# Reshaping an antibody interface against a GIY-YIG domain protein

The target is a GIY-YIG domain-containing protein from the Terrabacteria group, and the sequence used here may represent a single domain of it. The site is a largely helical surface, bordered by strands and loops, that mixes hydrophobic side chains with acidic and basic ones.

Target sequence: MNDQVRRKELRAQYKQTHPEAGVYRIINHENSKVLLSSSPNLASVRNRLAFAKSTNSPGALDQRLRDDIRRFGIDAFSLEILEVLETKPEMTPAEIRDDLAVLEELWRERQDPLLLY

The binder is an antibody Fv, made of the variable domains of a heavy chain (HC) and a light chain (LC).

Starting design: VH: DVQLQESGPSLVKPSQTLSLTCSVTGDSITSGFISWIRKFPGNRLEYMGYVFYREIHFYNPSLKSRISITRDTSKNQYYLDLNSVTTEDTATYYCANRNLDYWGQGTLVTVSA VL: DIVLTQSPATLSVTPGNSVSLSCRASQSVEKILHWYQQKSHESPRLLIKYASTLMSGIPSRFSGSGSGTDFTLSINSVETEDFGMYFCQQALSLLRTFGGGTKLEIK

The two are predicted to dock like this:
């Protein structure tokens, strides 16, 4: 087995075992306001929102949403993934966070600023 | 004060690689972010992708296996490479900034045998 | 991909008259819809951002409206320098897409 085949197998295993990083929005459907953010683990964001909905307990969610969750209820909110950051096994967590911050800023300019949390 | 200028060959043969350069002067508006857009005969515009910061990029999925967008920060130049071209890649190619409010003049590339 | 459909494809108008150009999206783009003008042998020029925000230096006879899937660019009292191509463009999705354009020409 040559090194190219082995490297392909390692990259495939890496993708299967590592969560996707990216930029996302949490949308309040009652007033169209959005929270724009990024995460090195989009699955974790998904799970936190699902947990908050199943338990009616928003404590793990961003504080900027708290008042409107209380006012409109957690079921008014949904998650939208805007862009997945391509990561490689050699990237450090700091590099991933730096790239996410850059992508988040690019996406902020594509949002209606009057509707951002 | 900011100028973007595309350069490269005006004629490319099928199956070859189309390679273009975007040269940027007055760099504060681009901040290292360049998009490539092309306009086909018949006036259809297509966003091709971007490059920004280190190696962050995005490619139109319709072009994904054929396109590469890169940069040389020392020269303030940005590159488009499109592999395995066909006559359907005949278009005017533009580079533009992040918000698509500053565009180069465009360069017509004809793909012909 | 979000498809933007512009109509009509060609619009003939006598200077001084008013026109409306339509852009329809295959799914909601909220208000993240922009309008460009392109005259012959020129690069596209951004006229309107976010459906209705007029860019600095663009004459007030241009206006935009709409949200979701239906958008309109209006030109009140068309002038001779207004003839050319008009494109809508959405930036809600990662892949930006453009409409097929409307050609505004002298009647």
């Amino acid at each position: 087995m040559n090194d190219q085949v082995r490297r392909k197998e390692l990259r495939a295993q890496y993708k299967q075992t590592h969560p996707e990083a990216g930029v996302y929005r949490i949308i309040n459907h009652e007033n169209s306001k959005v929270l724009l953010s990024s995460s090195p683990n989009l699955a974790s964001v998904r799970n936190r929102l699902a947990f908050a909905k199943s338990t009616n307990s928003p404590g793990a969610l961003d504080q900027r949403l708290r008042d409107d969750i209380r006012r409109f209820g957690i079921d008014a909110f949904s998650l939208e993934i805007l862009e997945v950051l391509e990561t490689k096994p050699e990237m450090t967590p700091a590099e991933i966070r730096d790239d996410l911050a850059v992508l988040e800023e690019l996406w902020r300019e594509r949002q209606d600023p009057l509707l951002l949390y | 004060d900011v100028q973007l200028q595309e350069s490269g060959p005006s004629l490319v043969k099928p199956s070859q690689t189309l390679s273009l350069t975007c040269s940027v002067t007055g760099d504060s508006i681009t901040s290292g972010f360049i998009s490539w857009i092309r306009k086909f005969p018949g006036n259809r515009l297509e966003y091709m992708g971007y490059v920004f910061y280190r190696e962050i990029h995005f490619y139109n999925p319709s072009l994904k296996s054929r396109i590469s967008i890169t940069r040389d920060t020392s020269k303030n130049q940005y590159y488009l490479d499109l592999n395995s071209v066909t006559t359907e890649d005949t278009a005017t190619y533009y580079c533009a900034n992040r918000n698509l409010d500053y565009w180069g003049q465009g360069t017509l590339v004809t793909v012909s045998a | 991909d979000i498809v933007l459909t512009q109509s009509p494809a060609t619009l003939s108008v006598t200077p001084g008259n008013s026109v409306s150009l339509s852009c329809r999206a295959s799914q909601s783009v909220e208000k993240i819809l922009h309008w460009y003008q392109q005259k012959s042998h020129e690069s596209p020029r951004l006229l309107i951002k976010y459906a209705s925000t007029l860019m600095s230096g663009i004459p007030s006879r241009f206006s935009g409206s709409g949200s979701g899937t239906d958008f309109t660019l209006s030109i009140n009292s068309v002038e001779t320098e207004d003839f050319g191509m008009y494109f809508c463009q959405q930036a809600l999705s990662l892949l930006r897409t453009f409409g097929g354009g409307t050609k505004l020409e002298i009647k």

Numbering runs sequentially along each chain and follows no antibody scheme. Binder residues carry an HC or LC prefix, and residues without one belong to the target. All structures and binding outcomes here are computer predictions, not measurements.

At the start, the HC loops cover V102, L103 and L106 and form salt bridges with K88, D99 and E109. The LC loops meet R25, E83, W107 and the stretch from E109 to Q111. Each variant is built from and compared with the working design, meaning the best one so far.

## 1. LC I32Y

LC I32Y is predicted to destabilize the complex severely. The original isoleucine, in CDR-L1, rests against Q111. With tyrosine, the model cannot place the antibody reliably, so there are no new contacts to interpret. The ring may simply be too bulky for this spot, and LC I32 stays.

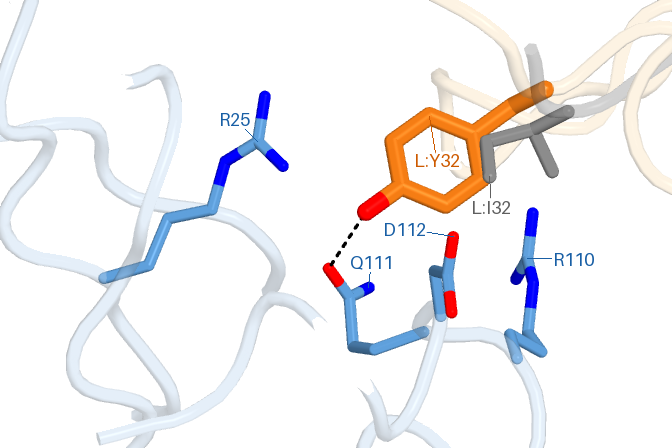
LC I32Y near R25, R110, Q111 and D112, with the old side chain in gray, the new one in orange and target residues in blue. These views use one predicted model apiece and draw its polar contacts as dashes; the text counts only contacts that most of the models share.

## 2. HC F33L

With HC F33L, predicted affinity is higher. This CDR-H1 position lies against L106 both before and after, so the contacts alone do not explain the gain. Leucine remains hydrophobic and may fit its neighbor more comfortably than a rigid ring does. The mutation enters the working design.

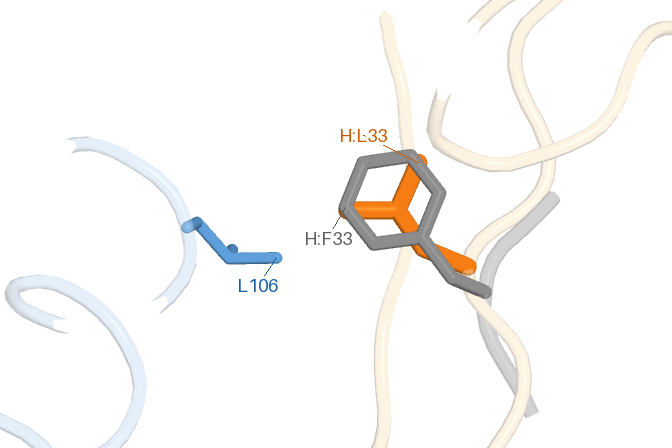
HC F33L beside the target's L106.

## 3. HC R98K

HC R98K leaves predicted affinity essentially unchanged. From CDR-H3, lysine keeps arginine's salt bridge to E109 and its contact with L106, though it gives up some packing against E109. Either positive side chain appears adequate, and the working design retains arginine.

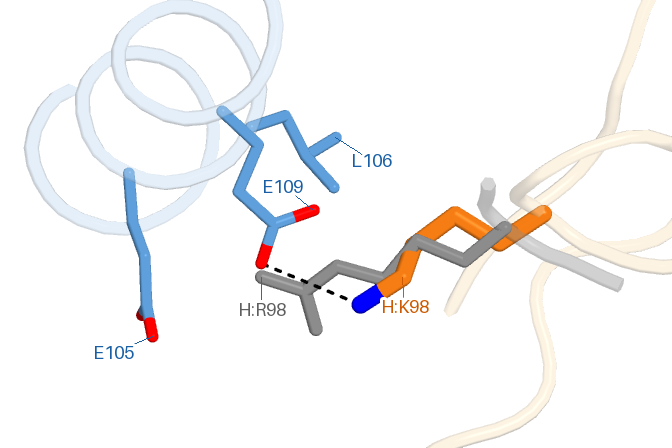
HC R98K with the target's E105, L106 and E109.

## 4. HC R54M

The HC R54M variant is far less likely to bind, by the model. In the working design, this CDR-H2 arginine forms salt bridges with E95 and D99, a helical turn apart. Methionine is long but uncharged, and no dependable binding arrangement emerges with it. The lost charge pairing is the likely cause, and arginine stays.

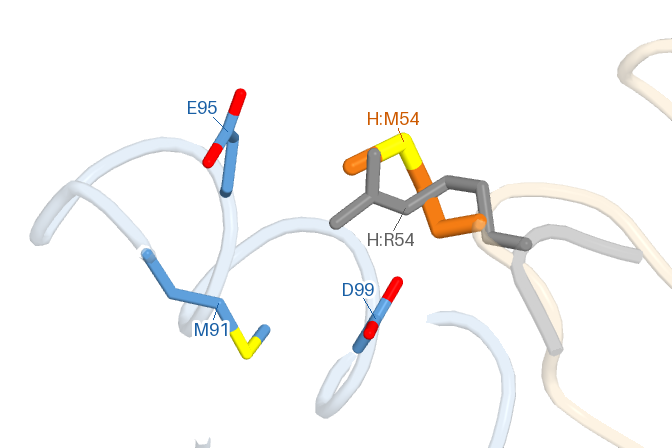
HC R54M with the target's M91, E95 and D99.

## 5. LC A91D

The modelled interface improves with LC A91D. Alanine at this CDR-L3 position already hydrogen-bonds to R110 through its backbone. Aspartate keeps that bond, settles against R110 and adds a salt bridge to it, while LC R96 also comes into contact with R110.

An acid plausibly helps by offsetting the repulsion between these neighboring arginines. That seems to outweigh the contacts lost between HC R98 and L106 and between LC I32 and Q111. LC A91D is carried forward.

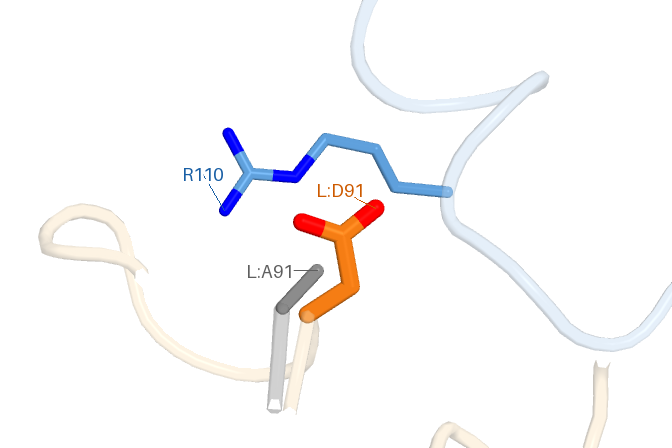
LC A91D beside the target's R110.

## 6. HC L33F and HC N99P

Combining HC L33F with HC N99P is expected to give a much weaker binder. Beforehand, HC L33 sits against L106 and HC N99 only grazes E109. Afterward, the placement of the antibody is too uncertain to read.

Restoring phenylalanine undoes an earlier gain, and proline may distort CDR-H3 by restricting its backbone. This pair cannot separate the two effects, and neither mutation is kept.

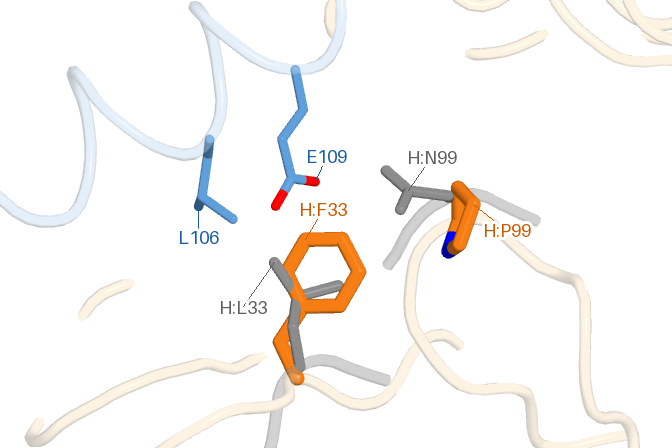
HC L33F and HC N99P with the target's L106 and E109.

## 7. LC L94W

Predicted affinity is much lower with LC L94W. Tryptophan touches E83 and W107, just as the CDR-L3 leucine does, but the HC contacts shift. HC F52 leaves L106 and picks up L85, D99 and L103, while HC I56 loses D99 and V102. The large indole may push the whole antibody into a poorer fit, and leucine is retained.

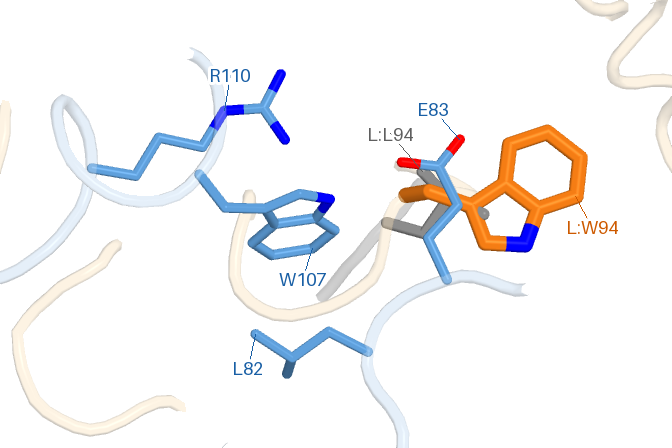
LC L94W among the target's L82, E83, W107 and R110.

## 8. LC I32F

With LC I32F, the modelled interface deteriorates sharply. The isoleucine now lies against R110, and phenylalanine does too. Around it, however, LC E30 loses its salt bridge to R25, LC Y50 its hydrogen bond to the E109 backbone, and HC R54 its packing against D99. Together with variant 1, this suggests that an aromatic ring does not fit here. Isoleucine stays.

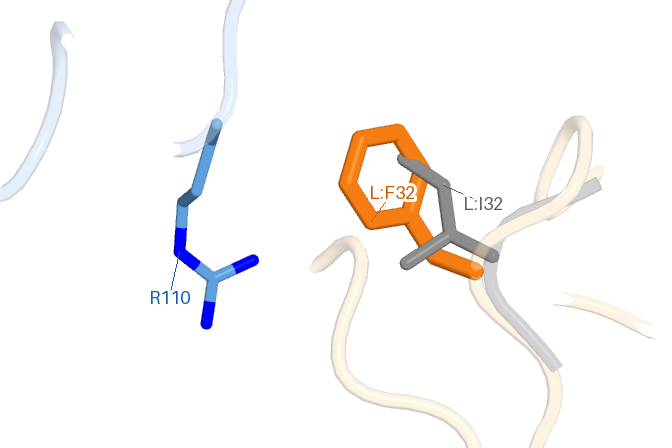
LC I32F beside the target's R110, with the previous binder superimposed on the new pose.

## 9. HC F52Y and HC E55M

Together, HC F52Y and HC E55M are predicted to stabilize the complex. Both sit in CDR-H2. Tyrosine preserves the ring's contacts with V102 and L106. The glutamate by now only brushes K88, whereas methionine nestles against both K88 and M91. Elsewhere, HC Y50 loses its hydrogen bond to E83.

A flexible nonpolar side chain should suit M91 and the hydrocarbon stem of K88, but neither mutation is tested alone, so the credit belongs to the pair. Both join the working design.

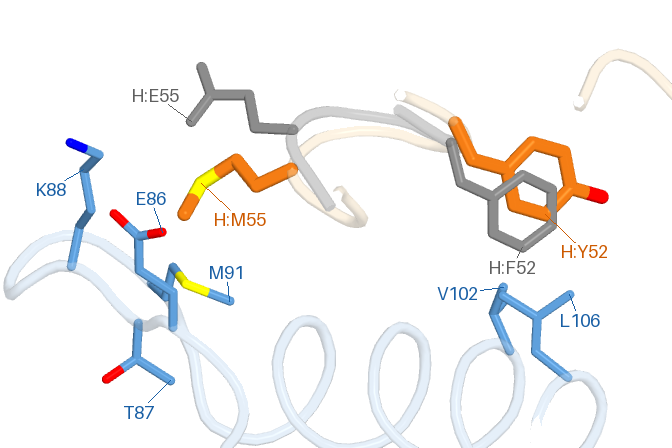
HC F52Y and HC E55M with the target's E86, T87, K88, M91, V102 and L106.

## 10. HC N99S

The HC N99S variant is about as likely to bind as the working design, by the model. Asparagine makes only glancing contact with E109, and serine has no consistent target partner. This side chain seems to contribute little directly, and the mutation is not adopted.

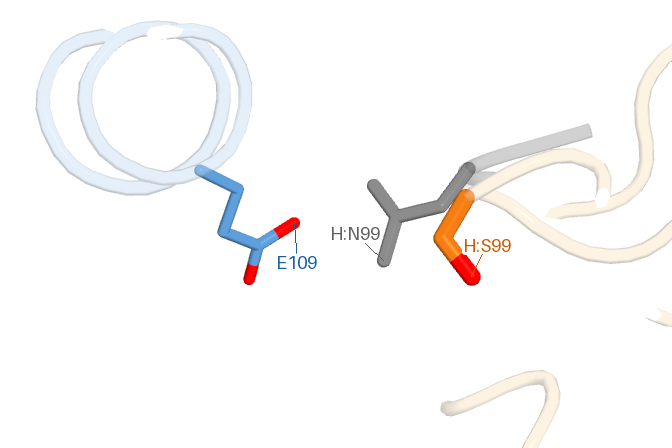
HC N99S near the target's E109.

## 11. HC Y53S

HC Y53S lowers predicted affinity. The CDR-H2 tyrosine covers V102, while the short, polar serine makes no lasting contact. Its neighbors also loosen: HC Y52 loses L106, and HC R54 no longer lies snugly against E95 and D99. A large side chain here may help seat the loop on the helix, and tyrosine remains.

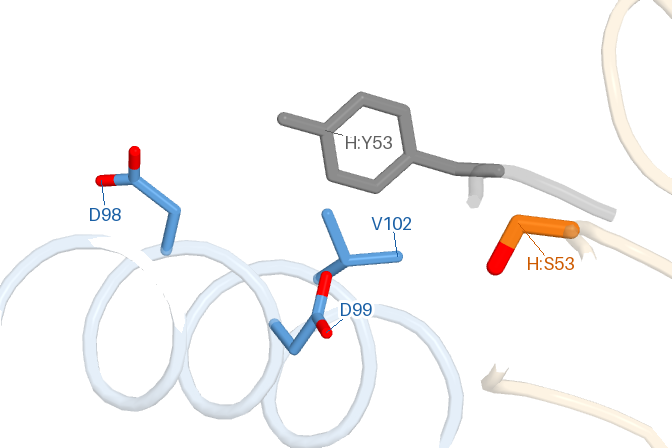
HC Y53S with the target's D98, D99 and V102.

## 12. LC D91G

LC D91G is expected to make a weaker binder. Aspartate's salt bridge, backbone hydrogen bond and packing with R110 all disappear, leaving glycine only marginally in touch with E109 and R110. The HC contacts also rearrange, with HC Y52 losing L106 and HC Y53 losing V102. The result supports the value of an acid here, although glycine's flexibility may also matter. Aspartate is kept.

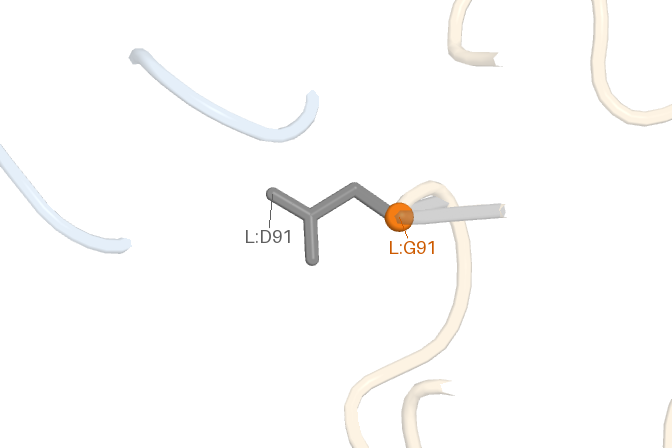
LC D91G, with the previous binder superimposed on the new pose and no target residue near enough to draw.

## 13. HC N99S and LC L94S

Pairing HC N99S with LC L94S makes no appreciable difference to predicted affinity. The HC serine again loses the faint contact with E109, and the LC serine keeps W107 but lets go of E83. Meanwhile, R110 gains contact with LC I32 and loses it with LC R96. These look like tolerable exchanges, and the working design is unchanged.

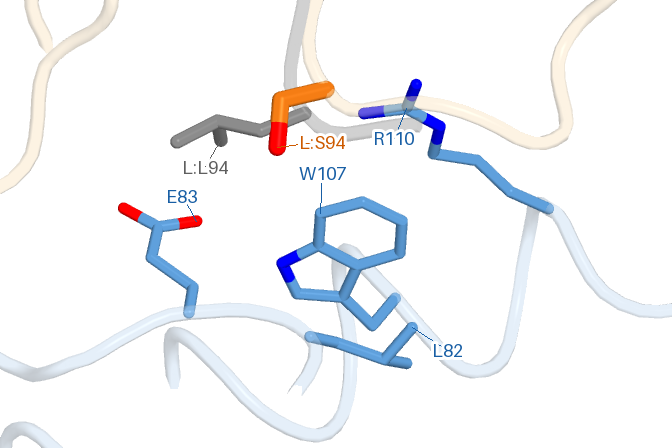
LC L94S among the target's L82, E83, W107 and R110.

## 14. LC L94S

On its own, LC L94S is predicted neither to stabilize nor to destabilize the complex. Serine again touches W107 without reaching E83, and HC M55 trades M91 for E86. Leucine's contact with E83 therefore seems dispensable. Judging from variant 7, this position accepts a smaller side chain more readily than a larger one. Leucine stays.

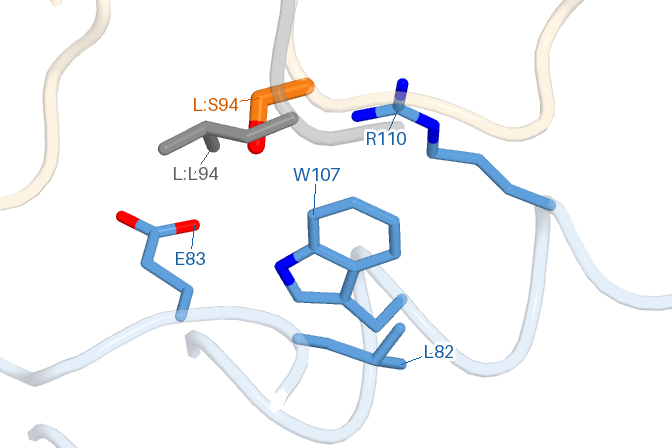
LC L94S with the target's L82, E83, W107 and R110.

## 15. HC Y53R

Predicted affinity holds roughly level with HC Y53R. Arginine maintains the contact with V102 and adds a salt bridge to D99, while HC R54 gains one to E90. The neighboring packing lost in variant 11 is lost here too. Unlike serine, arginine may compensate through its long stem and its charge. With no net gain, tyrosine is retained.

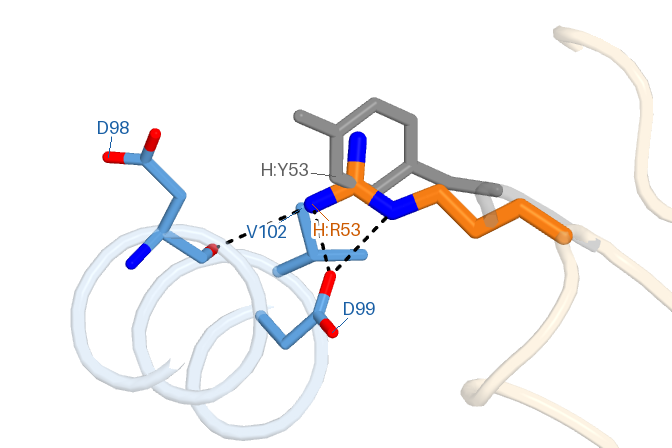
HC Y53R with the target's D98, D99 and V102.

## 16. HC Y53S and HC N99S

The modelled interface deteriorates when HC Y53S is combined with HC N99S. Neither serine holds on to the target. HC Y52 and HC R54 lose the same packing as in variant 11, although HC R98 gains some against E109. Given how each mutation behaves alone, HC Y53S is the probable cause. Neither is carried forward.

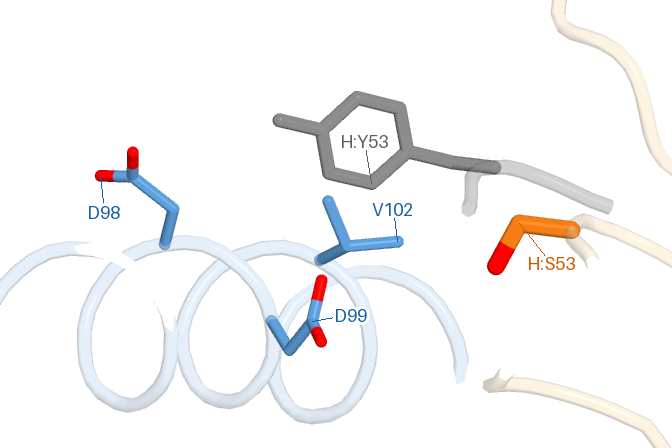
HC Y53S near the target's D98, D99 and V102.

## 17. LC D91G and LC L94S

With LC D91G and LC L94S, the antibody is less likely to bind, by the model. Glycine again gives up aspartate's hold on R110. Serine now hydrogen-bonds to R110 in place of leucine's contacts with E83 and W107, but this apparently cannot replace the charged partner. The single mutations point to LC D91G as the source of the loss, and the pair is dropped.

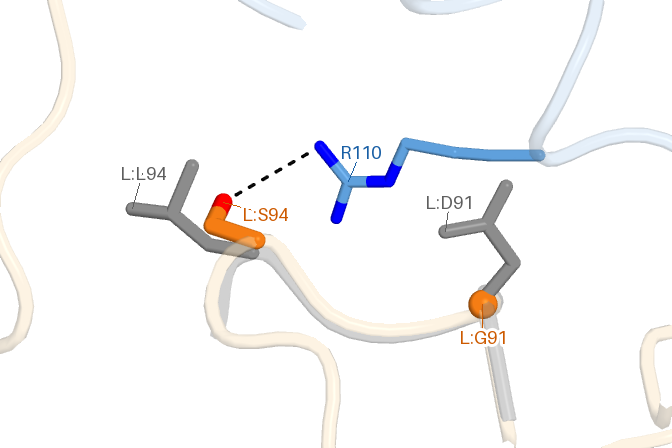
LC L94S and LC D91G near the target's R110, with the previous binder superimposed on the new pose.

## 18. LC L92Y

The LC L92Y variant is expected to bind about as well as the working design. This CDR-L3 leucine only skims R25 and W107, whereas tyrosine hydrogen-bonds to R25 and E80. Elsewhere, HC M55 loses M91. The new bonds may bring little because exposed polar groups already bond well with water. The mutation is not adopted.

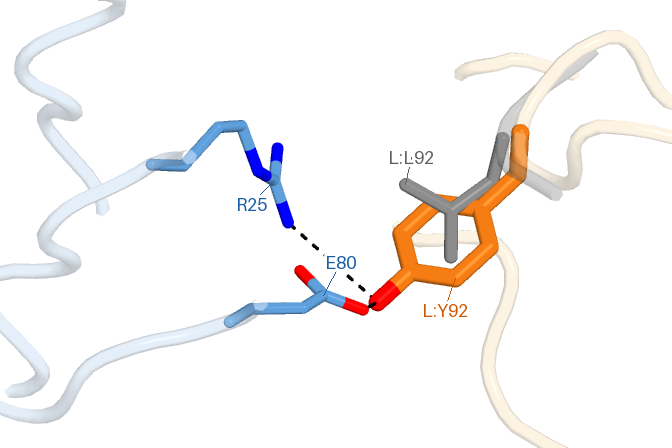
LC L92Y with the target's R25 and E80.

## The final design

The best design is variant 9, which carries HC F33L, HC F52Y, HC E55M and LC A91D. Its predicted affinity is much higher than that of the starting antibody, and its interface is modelled with confidence.

Final design: VH: DVQLQESGPSLVKPSQTLSLTCSVTGDSITSGLISWIRKFPGNRLEYMGYVYYRMIHFYNPSLKSRISITRDTSKNQYYLDLNSVTTEDTATYYCANRNLDYWGQGTLVTVSA VL: DIVLTQSPATLSVTPGNSVSLSCRASQSVEKILHWYQQKSHESPRLLIKYASTLMSGIPSRFSGSGSGTDFTLSINSVETEDFGMYFCQQDLSLLRTFGGGTKLEIK

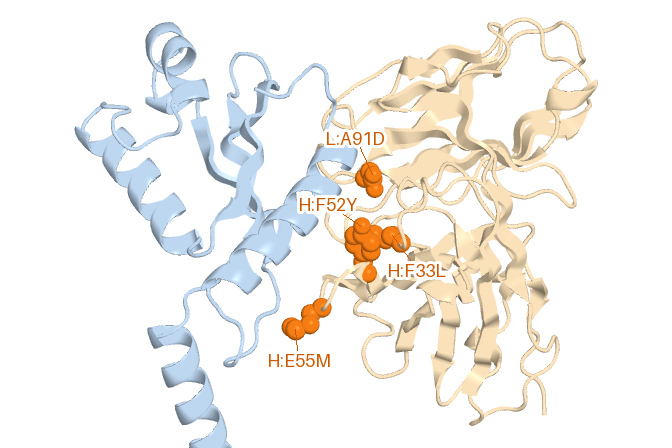
The whole final complex, with the target in pale blue, the binder in pale orange and the side chains that differ from the start as orange spheres.

## What this target wants from a binder

The predictions favor hydrophobic cover over V102, L103 and L106, supplied by HC L33, HC Y50, HC Y52, HC Y53 and HC I56. Leucine is preferred to phenylalanine at HC 33, and HC 53 seems to need enough length to reach V102, which tyrosine or arginine provides. HC M55, beside K88 and M91, is favored as a pair with HC Y52.

Around that patch, they favor complementary charges: arginine at HC 54 facing E95 and D99, arginine or lysine at HC 98 facing E109, and aspartate at LC 91 facing R110. Serine is tolerated at HC 99 and LC 94, as is tyrosine at LC 92, but none brings a predicted gain.

By the model, the changes to avoid are aromatic rings at LC 32, tryptophan at LC 94, uncharged methionine at HC 54, serine at HC 53 and glycine at LC 91. Proline at HC 99 is also suspect, though it appears only alongside the return of phenylalanine at HC 33.